Side-chain edits to a minibinder against NusG

The binder covered two patches of the transcription termination/antitermination protein NusG. One combined nonpolar strand and loop residues with a short helix. The other was a set of strands and loops rich in proline, phenylalanine and aliphatic side chains. Both also carried charged groups. All structures and binding effects described here were computed, not measured.

Target sequence: MFRWYVINTYSGHENKVKNNLEHRVQTMGQGRKVRQVVVPTEQVQEIKDGRKVSVEKRTMPGYVLVQMEMTDEAWGLVKNTPGVTGFVGSRNKPLPLSQSEVDNLLHTETPGAAQPAAGQPSGGGERPKPRAQYEIGETVKVISGPLSDFSGEIAEINDDAAKLKVLVSIFGRETPVEVGYDQVKKV

Starting three-helix binder: SAAAQTYMILYLFLVDLVSEAEVALDLKRKGRSKKTKKEQRAEARRFKRAYRRIRRAVRVYRREGGQAAPTLIRLLRRARRLIRAQ

Predicted complex (target, then binder):
């Protein structure tokens, strides 16, 4: 039975892993056991030279989705693909996602869809000047949204978008969370 | 989207919590834990605190119009059982 699984990769290597895995699946005769390999992305509007440009961005850096039948051979092929660190799951048992969950993670937004991100980039609004009070390495606490009360270090500052990447973790896995300047406070 | 990012972050947090709690419980039951009883109690409190924080986050996610989250709910239930068994 085919199910969707999540594999962890080195960050930035998602497309390499996808390509390598697809190649190995064909050359090692596992094409009937591995159906799809997908790097989750979304279309994001950015302003470049005063114009809005749609850019494809990875929604989950370091993770790739694989639709496959879980056999020992297919598991081994995927696990041994260069750049794969493992399957996401409990006690190293891969944990499948439901199709509806995958559909939402791979959601293809059309231009003009009424699903704005938390930072609504409505046109014409003047942004407040970026605050100079944040520096990379500072610890901040999220103060709004589902991840409120989680804390982490600032890994990246995007002054043009007034966004931060904060590395939040529970048990050592640092996960970058994109938040607005107004969604955090210094601790 | 922000909702998809949040879902995946909560999923990963829950997988980590369940995995850590399963390992700790398995070691304790097999008598192979290298931790003192004080360290085991501190660990159990850390699991419980993490569980409550993630549960609240899932609740807020669903209230704010997040997708149906059967895997998150199932993982929350498993985490609760593992924490009770500590």
């Amino acid at each position: 039975m085919f199910r969707w699984y999540v594999i962890n990769t080195y960050s930035g290597h998602e497309n390499k892993v996808k390509n390598n895995l697809e190649h190995r699946v064909q050359t090692m005769g596992q094409g009937r056991k591995v159906r799809q390999v997908v790097v989750p992305t979304e279309q994001v509007q950015e302003i470049k030279d005063g114009r809005k440009v749609s850019v494809e961005k990875r929604t989950m850096p370091g993770y790739v989705l694989v639709q496959m039948e879980m056999t020992d051979e297919a598991w081994g092929l995927v696990k041994n693909t260069p750049g794969v660190t493992g399957f996401v799951g409990s006690r190293n048992k891969p944990l499948p996602l439901s199709q509806s969950e995958v559909d939402n993670l791979l959601h293809t937004e059309t231009p003009g869809a009424a699903q704005p991100a938390a930072g609504q980039p409505s046109g014409g609004g003047e942004r407040p000047k970026p605050r100079a009070q944040y520096e990379i390495g500072e610890t901040v606490k999220v103060i709004s949204g589902p991840l409120s009360d989680f804390s982490g270090e600032i890994a990246e500052i995007n002054d043009d978008a007034a966004k931060l990447k904060v590395l939040v973790s529970i048990f050592g896995r640092e996960t970058p969370v994109e938040v607005g300047y107004d969604q955090v406070k210094k601790v | 989207s922000a909702a998809a990012q949040t879902y995946m972050i909560l999923y990963l947090f829950l997988v980590d919590l369940v995995s850590e709690a399963e390992v700790a419980l398995d070691l304790k039951r097999k008598g192979r834990s290298k931790k003192t009883k004080k360290e085991q109690r501190a660990e159990a409190r850390r699991f419980k605190r993490a569980y409550r924080r993630i549960r609240r986050a899932v609740r807020v996610y669903r209230r704010e119009g997040g997708q149906a989250a059967p895997t998150l709910i199932r993982l929350l239930r498993r985490a609760r059982r593992l924490i009770r068994a500590q």

Each trial was made on the best design so far, called the template.

The first trial was Ile54Trp in binder helix 2, where isoleucine rested against target Ile170. The variant was predicted to be a far worse binder than the template. Tryptophan met target Phe150 instead, and binder Phe13 and Asp16 lost some packing, suggesting that the large ring disturbed its neighbours.

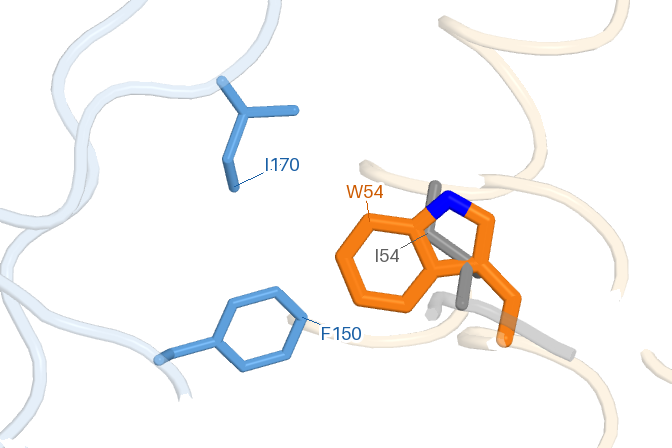
Ile54Trp beside target Phe150 and Ile170, with the old side chain gray, the new one orange and target residues blue. The close-ups each come from a single predicted structure, whose polar contacts are dashed; only those that persist from model to model count as bonds in the text.

Next came Glu20Asp, Arg53Lys, Thr71Ile and Arg78Trp. The old residues respectively touched target Phe171, hydrogen-bonded to the Asp149 backbone, hydrogen-bonded to Glu101 and grazed Ser90. The modelled grip was looser than before. Asp20 gained a salt bridge to target Arg173, but binder positions 7 and 71 both lost hydrogen bonds to target Glu101. That loss may have mattered, though no edit was isolated.

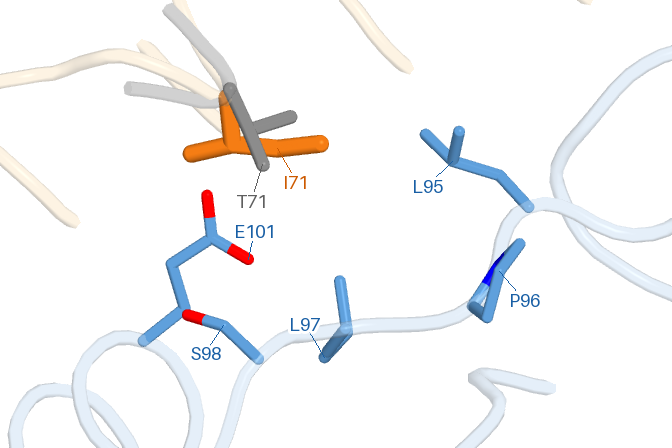
Thr71Ile with target Leu95, Pro96, Leu97, Ser98 and Glu101.

Leu10Ile, Asp16Pro, Leu17Lys and Val60Glu were tried together. Leu10 had brushed target Leu147, Asp16 had paired with target Arg173, and Leu17 and Val60 had lain against target Phe171 and Pro146. The edits yielded a binder expected to grip far less firmly, and it could not be placed reliably. A mid-helix proline and new charges at nonpolar contacts were all plausible causes.

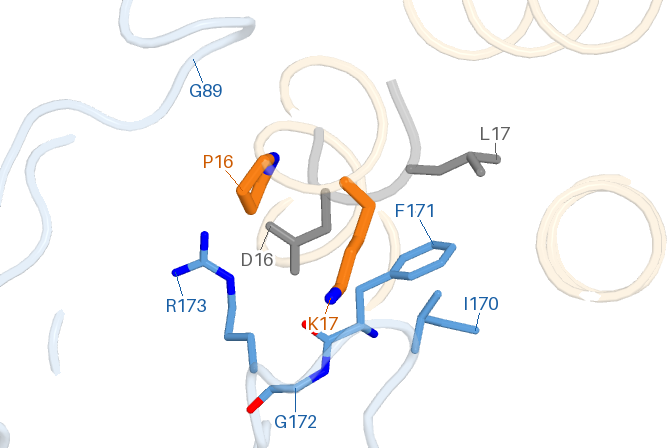
Asp16Pro and Leu17Lys, laid onto the earlier pose, near target Ile170, Phe171 and Arg173.

Leu17Val shortened a helix 1 side chain that contacted target Phe171. The variant was predicted to be about as good a binder as the template. Valine only skimmed target Ile170 and Phe171, so close packing here seemed dispensable.

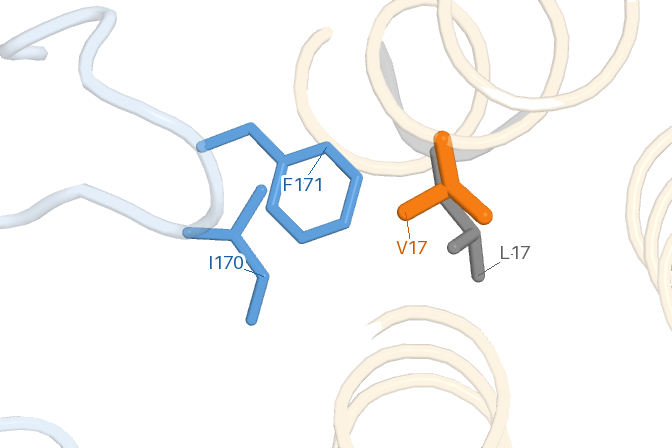
Leu17Val with target Ile170 and Phe171.

Ala57Ser added a hydroxyl where helix 2 lightly touched target Pro146 and Phe150. The computed grip was essentially no tighter or looser. Serine hydrogen-bonded to the backbone of target Pro146, perhaps just repaying the cost of taking its hydroxyl out of water.

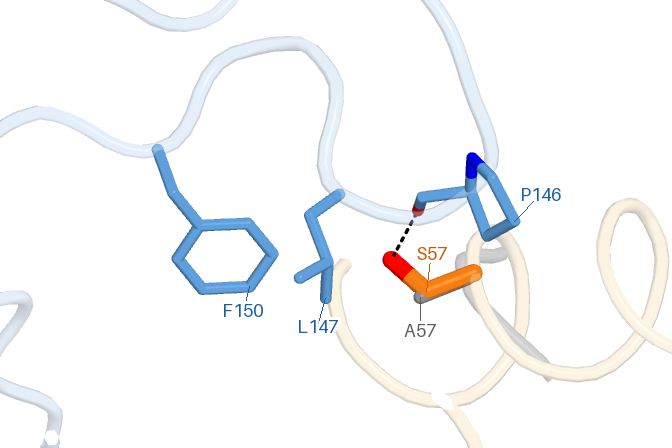
Ala57Ser with target Pro146, Leu147 and Phe150.

Arg74Phe replaced a helix 3 residue that scarcely reached target Pro96. It yielded a binder predicted to grip about as firmly. The ring only grazed target Leu95, probably burying too little surface to matter.

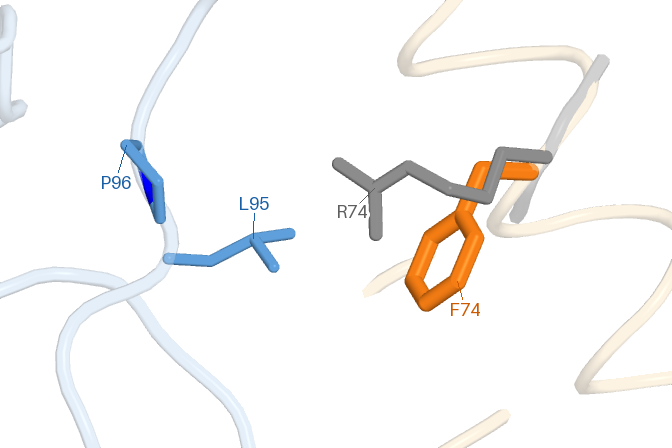
Arg74Phe with target Leu95 and Pro96.

Leu17Ile moved the branch point of the side chain facing target Phe171. In the prediction, this variant bound about as well as the template. Isoleucine kept the contact, and together with the valine result this suggested a position tolerant of different aliphatic shapes.

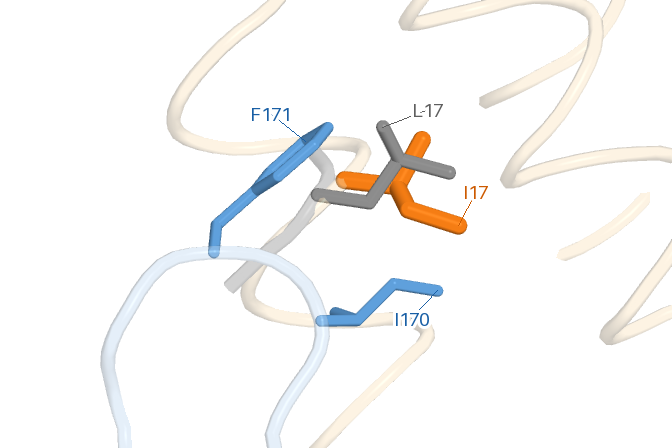
Leu17Ile with target Ile170 and Phe171.

Gln5Thr, Asp26Glu, Arg56Pro and Ala57Gly followed. Gln5 had skimmed the target strand around Val177, Asp26 had paired with target Arg91, Arg56 had bonded to the target Ser148 backbone, and Ala57 had brushed target Pro146 and Phe150. The modelled grip was much looser. The binder shifted, positions 5 and 56 made no stable contact, and the salt bridge disappeared. Adjacent proline and glycine likely destabilized helix 2, although the blame could not be divided.

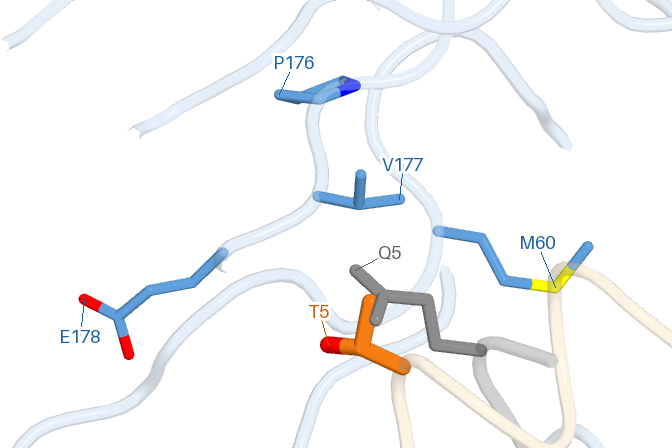
Gln5Thr with target Met60, Pro176, Val177 and Glu178.

Leu10Gln put an amide in helix 1, where leucine only just reached target Leu147. It yielded a binder predicted to grip far less firmly, with no dependable placement. So slight a contact did not explain this. Leucine may have supported the binder's own core or kept the nearby interface nonpolar.

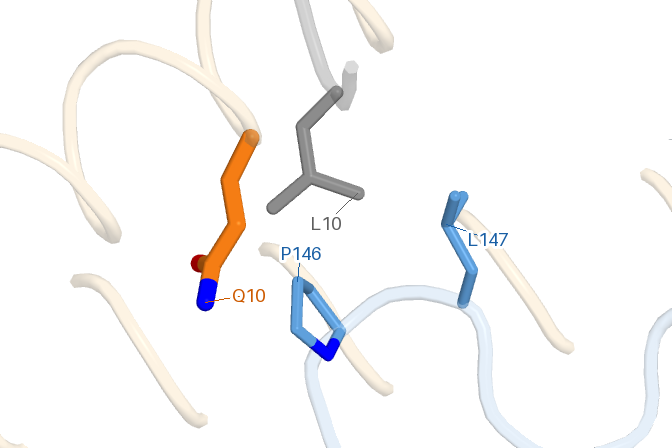
Leu10Gln with target Pro146 and Leu147.

Ile9Ala, still made on the starting design, trimmed a helix 1 residue lying against target Leu147, Thr175 and Val177. The variant was predicted to be a better binder and became the template. Alanine kept the Thr175 contact, while binder Gln5, Thr6 and Tyr7 gained packing against target Val177, Leu147 and Leu97, respectively. The smaller side chain apparently let the helix settle more comfortably.

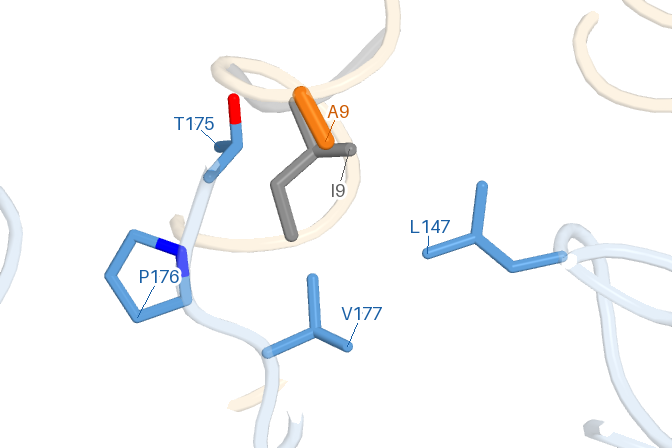
Ile9Ala with target Leu147, Thr175, Pro176 and Val177.

The next trial combined Thr6Ile, Tyr11Arg, Arg53Gln and Ile54Leu. On the target, the old residues had touched Pro146 and Leu147; Val88, Leu95 and Leu97; Asp149 and Phe150; and Ile170, respectively. The computed grip was looser than before. Arg11 formed a salt bridge with target Glu101 but gave up the tyrosine's contacts, and binder Tyr7 lost target Leu97 and Leu105. The lost nonpolar packing may have outweighed the new charge pair, but any of the edits could have contributed.

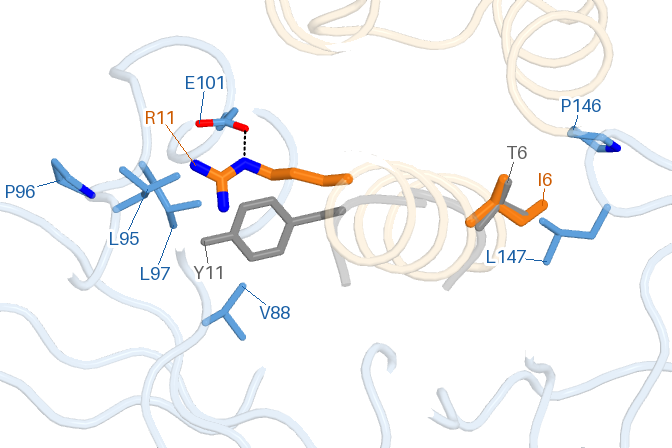
Tyr11Arg and Thr6Ile with target Val88, Leu97, Glu101, Pro146 and Leu147.

Phe13Gly removed a helix 1 ring that contacted target Phe150, Val168, Ser169 and Ile170. It yielded a binder predicted to grip more firmly, and the edit was carried forward. Glycine merely brushed target Ile170 and Phe171, and nothing was gained elsewhere, so the contacts did not explain the improvement. The ring may have been crowded.

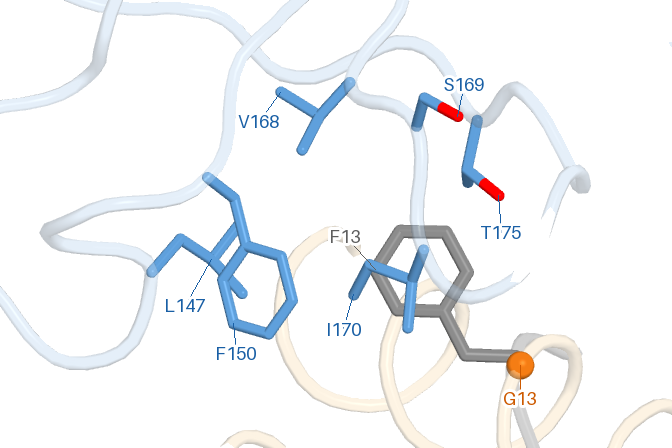
Phe13Gly with target Phe150, Val168, Ser169 and Ile170.

Arg53Gln was then tried alone. In this template, arginine held target Asp149 through a salt bridge and a backbone hydrogen bond, and leaned on target Phe150. The variant was predicted to be a far worse binder, and no reliable bound arrangement emerged. This particular template may have depended on that charge pair.

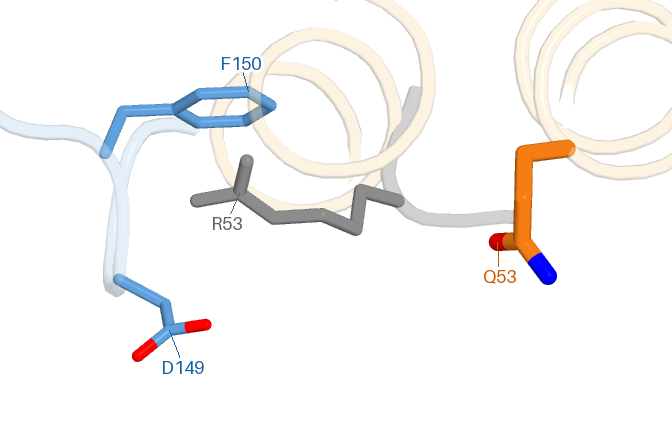
Arg53Gln, laid onto the earlier pose, with target Asp149 and Phe150.

Another trial joined Arg53Gln to Met8Phe, Asp26Glu and Gly65Thr. Met8 had touched target Met60 and Leu105, Asp26 had paired with target Arg91, and Gly65 had no lasting contact. The modelled grip was tighter than before, and all four edits entered the template. Phe8 lay against target Val6, Met60 and Tyr63, Glu26 kept the salt bridge, Gln53 retained only the Phe150 contact, and Thr65 stayed clear. Binder Arg56 now paired with target Asp149, which may have made Arg53 dispensable. The new aromatic packing plausibly helped too, but it was never tested alone.

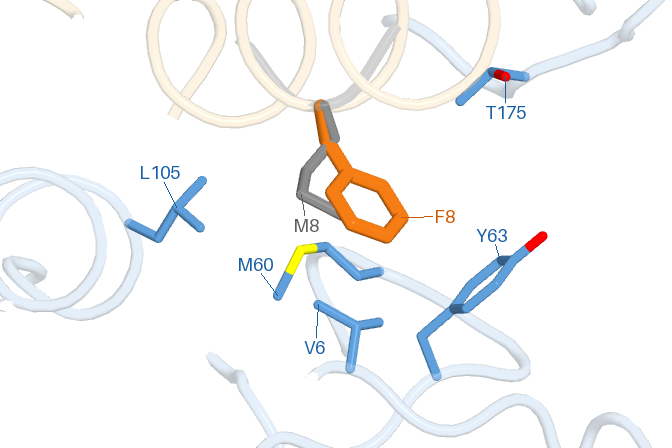
Met8Phe with target Val6, Met60, Tyr63, Leu105 and Thr175.

Tyr11Phe removed the hydroxyl from a ring nestled among target Val6, Val88 and Leu97. It yielded a binder expected to grip about as firmly, and the template was unchanged. Phenylalanine kept those contacts and added target Leu95, suggesting that the ring mattered more than the hydroxyl.

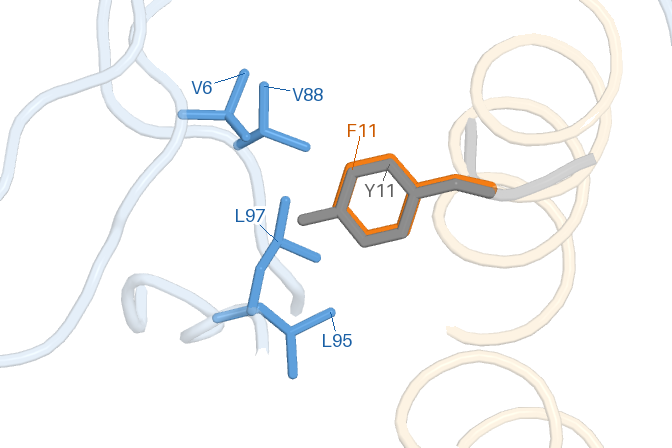
Tyr11Phe with target Val6, Val88, Leu95 and Leu97.

Glu64Phe changed a residue near the end of helix 2 that touched target Pro146. The variant was predicted to be about as good a binder as the template and was not kept. Its ring covered target Gly145 and Pro146, perhaps too near the rim to gain much.

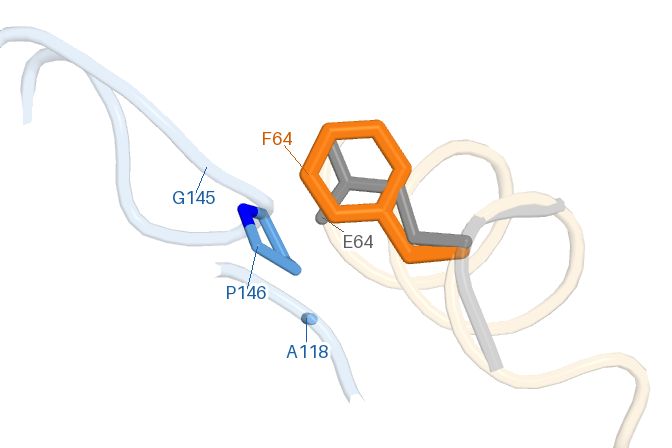
Glu64Phe with target Ala118, Gly145 and Pro146.

The best design carried Met8Phe, Ile9Ala, Phe13Gly, Asp26Glu, Arg53Gln and Gly65Thr. It was predicted to bind far better than the start, with a confidently modelled interface.

Final sequence: SAAAQTYFALYLGLVDLVSEAEVALELKRKGRSKKTKKEQRAEARRFKRAYRQIRRAVRVYRRETGQAAPTLIRLLRRARRLIRAQ

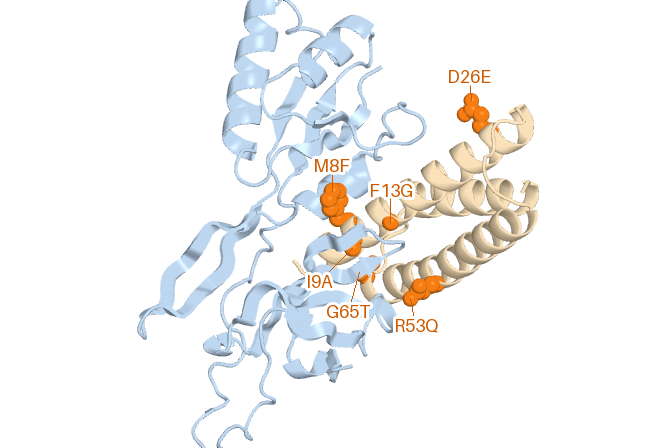
The whole final complex, with the target pale blue, the binder pale orange and side chains that differ from the start as orange spheres.

Overall, the predictions favored a helix 1 that mixed large and small side chains. Aromatic rings at binder positions 8 and 11, along with Leu12, covered the nonpolar target patch of Val6, Met60, Tyr63, Val88 and Leu97. Small residues were preferred at positions 9 and 13, facing target Thr175 and Ile170, and leucine was strongly preferred to glutamine at 10. Position 54 suited isoleucine, while 17 accepted leucine, isoleucine or valine.

Around that core, the favored designs kept acidic partners for target Arg173 and Arg91 at binder positions 16 and 26, hydrogen-bonding side chains for target Glu101 at 7 and 71, and an arginine at 53 or 56 for target Asp149. The predictions argued against tryptophan at 54 and against leaving Asp149 without a charged partner. Less directly, since these edits came in groups, they also disfavored prolines within the helices and charges in place of nonpolar contacts. Extra aromatic rings at peripheral positions 64 and 74 brought no predicted benefit.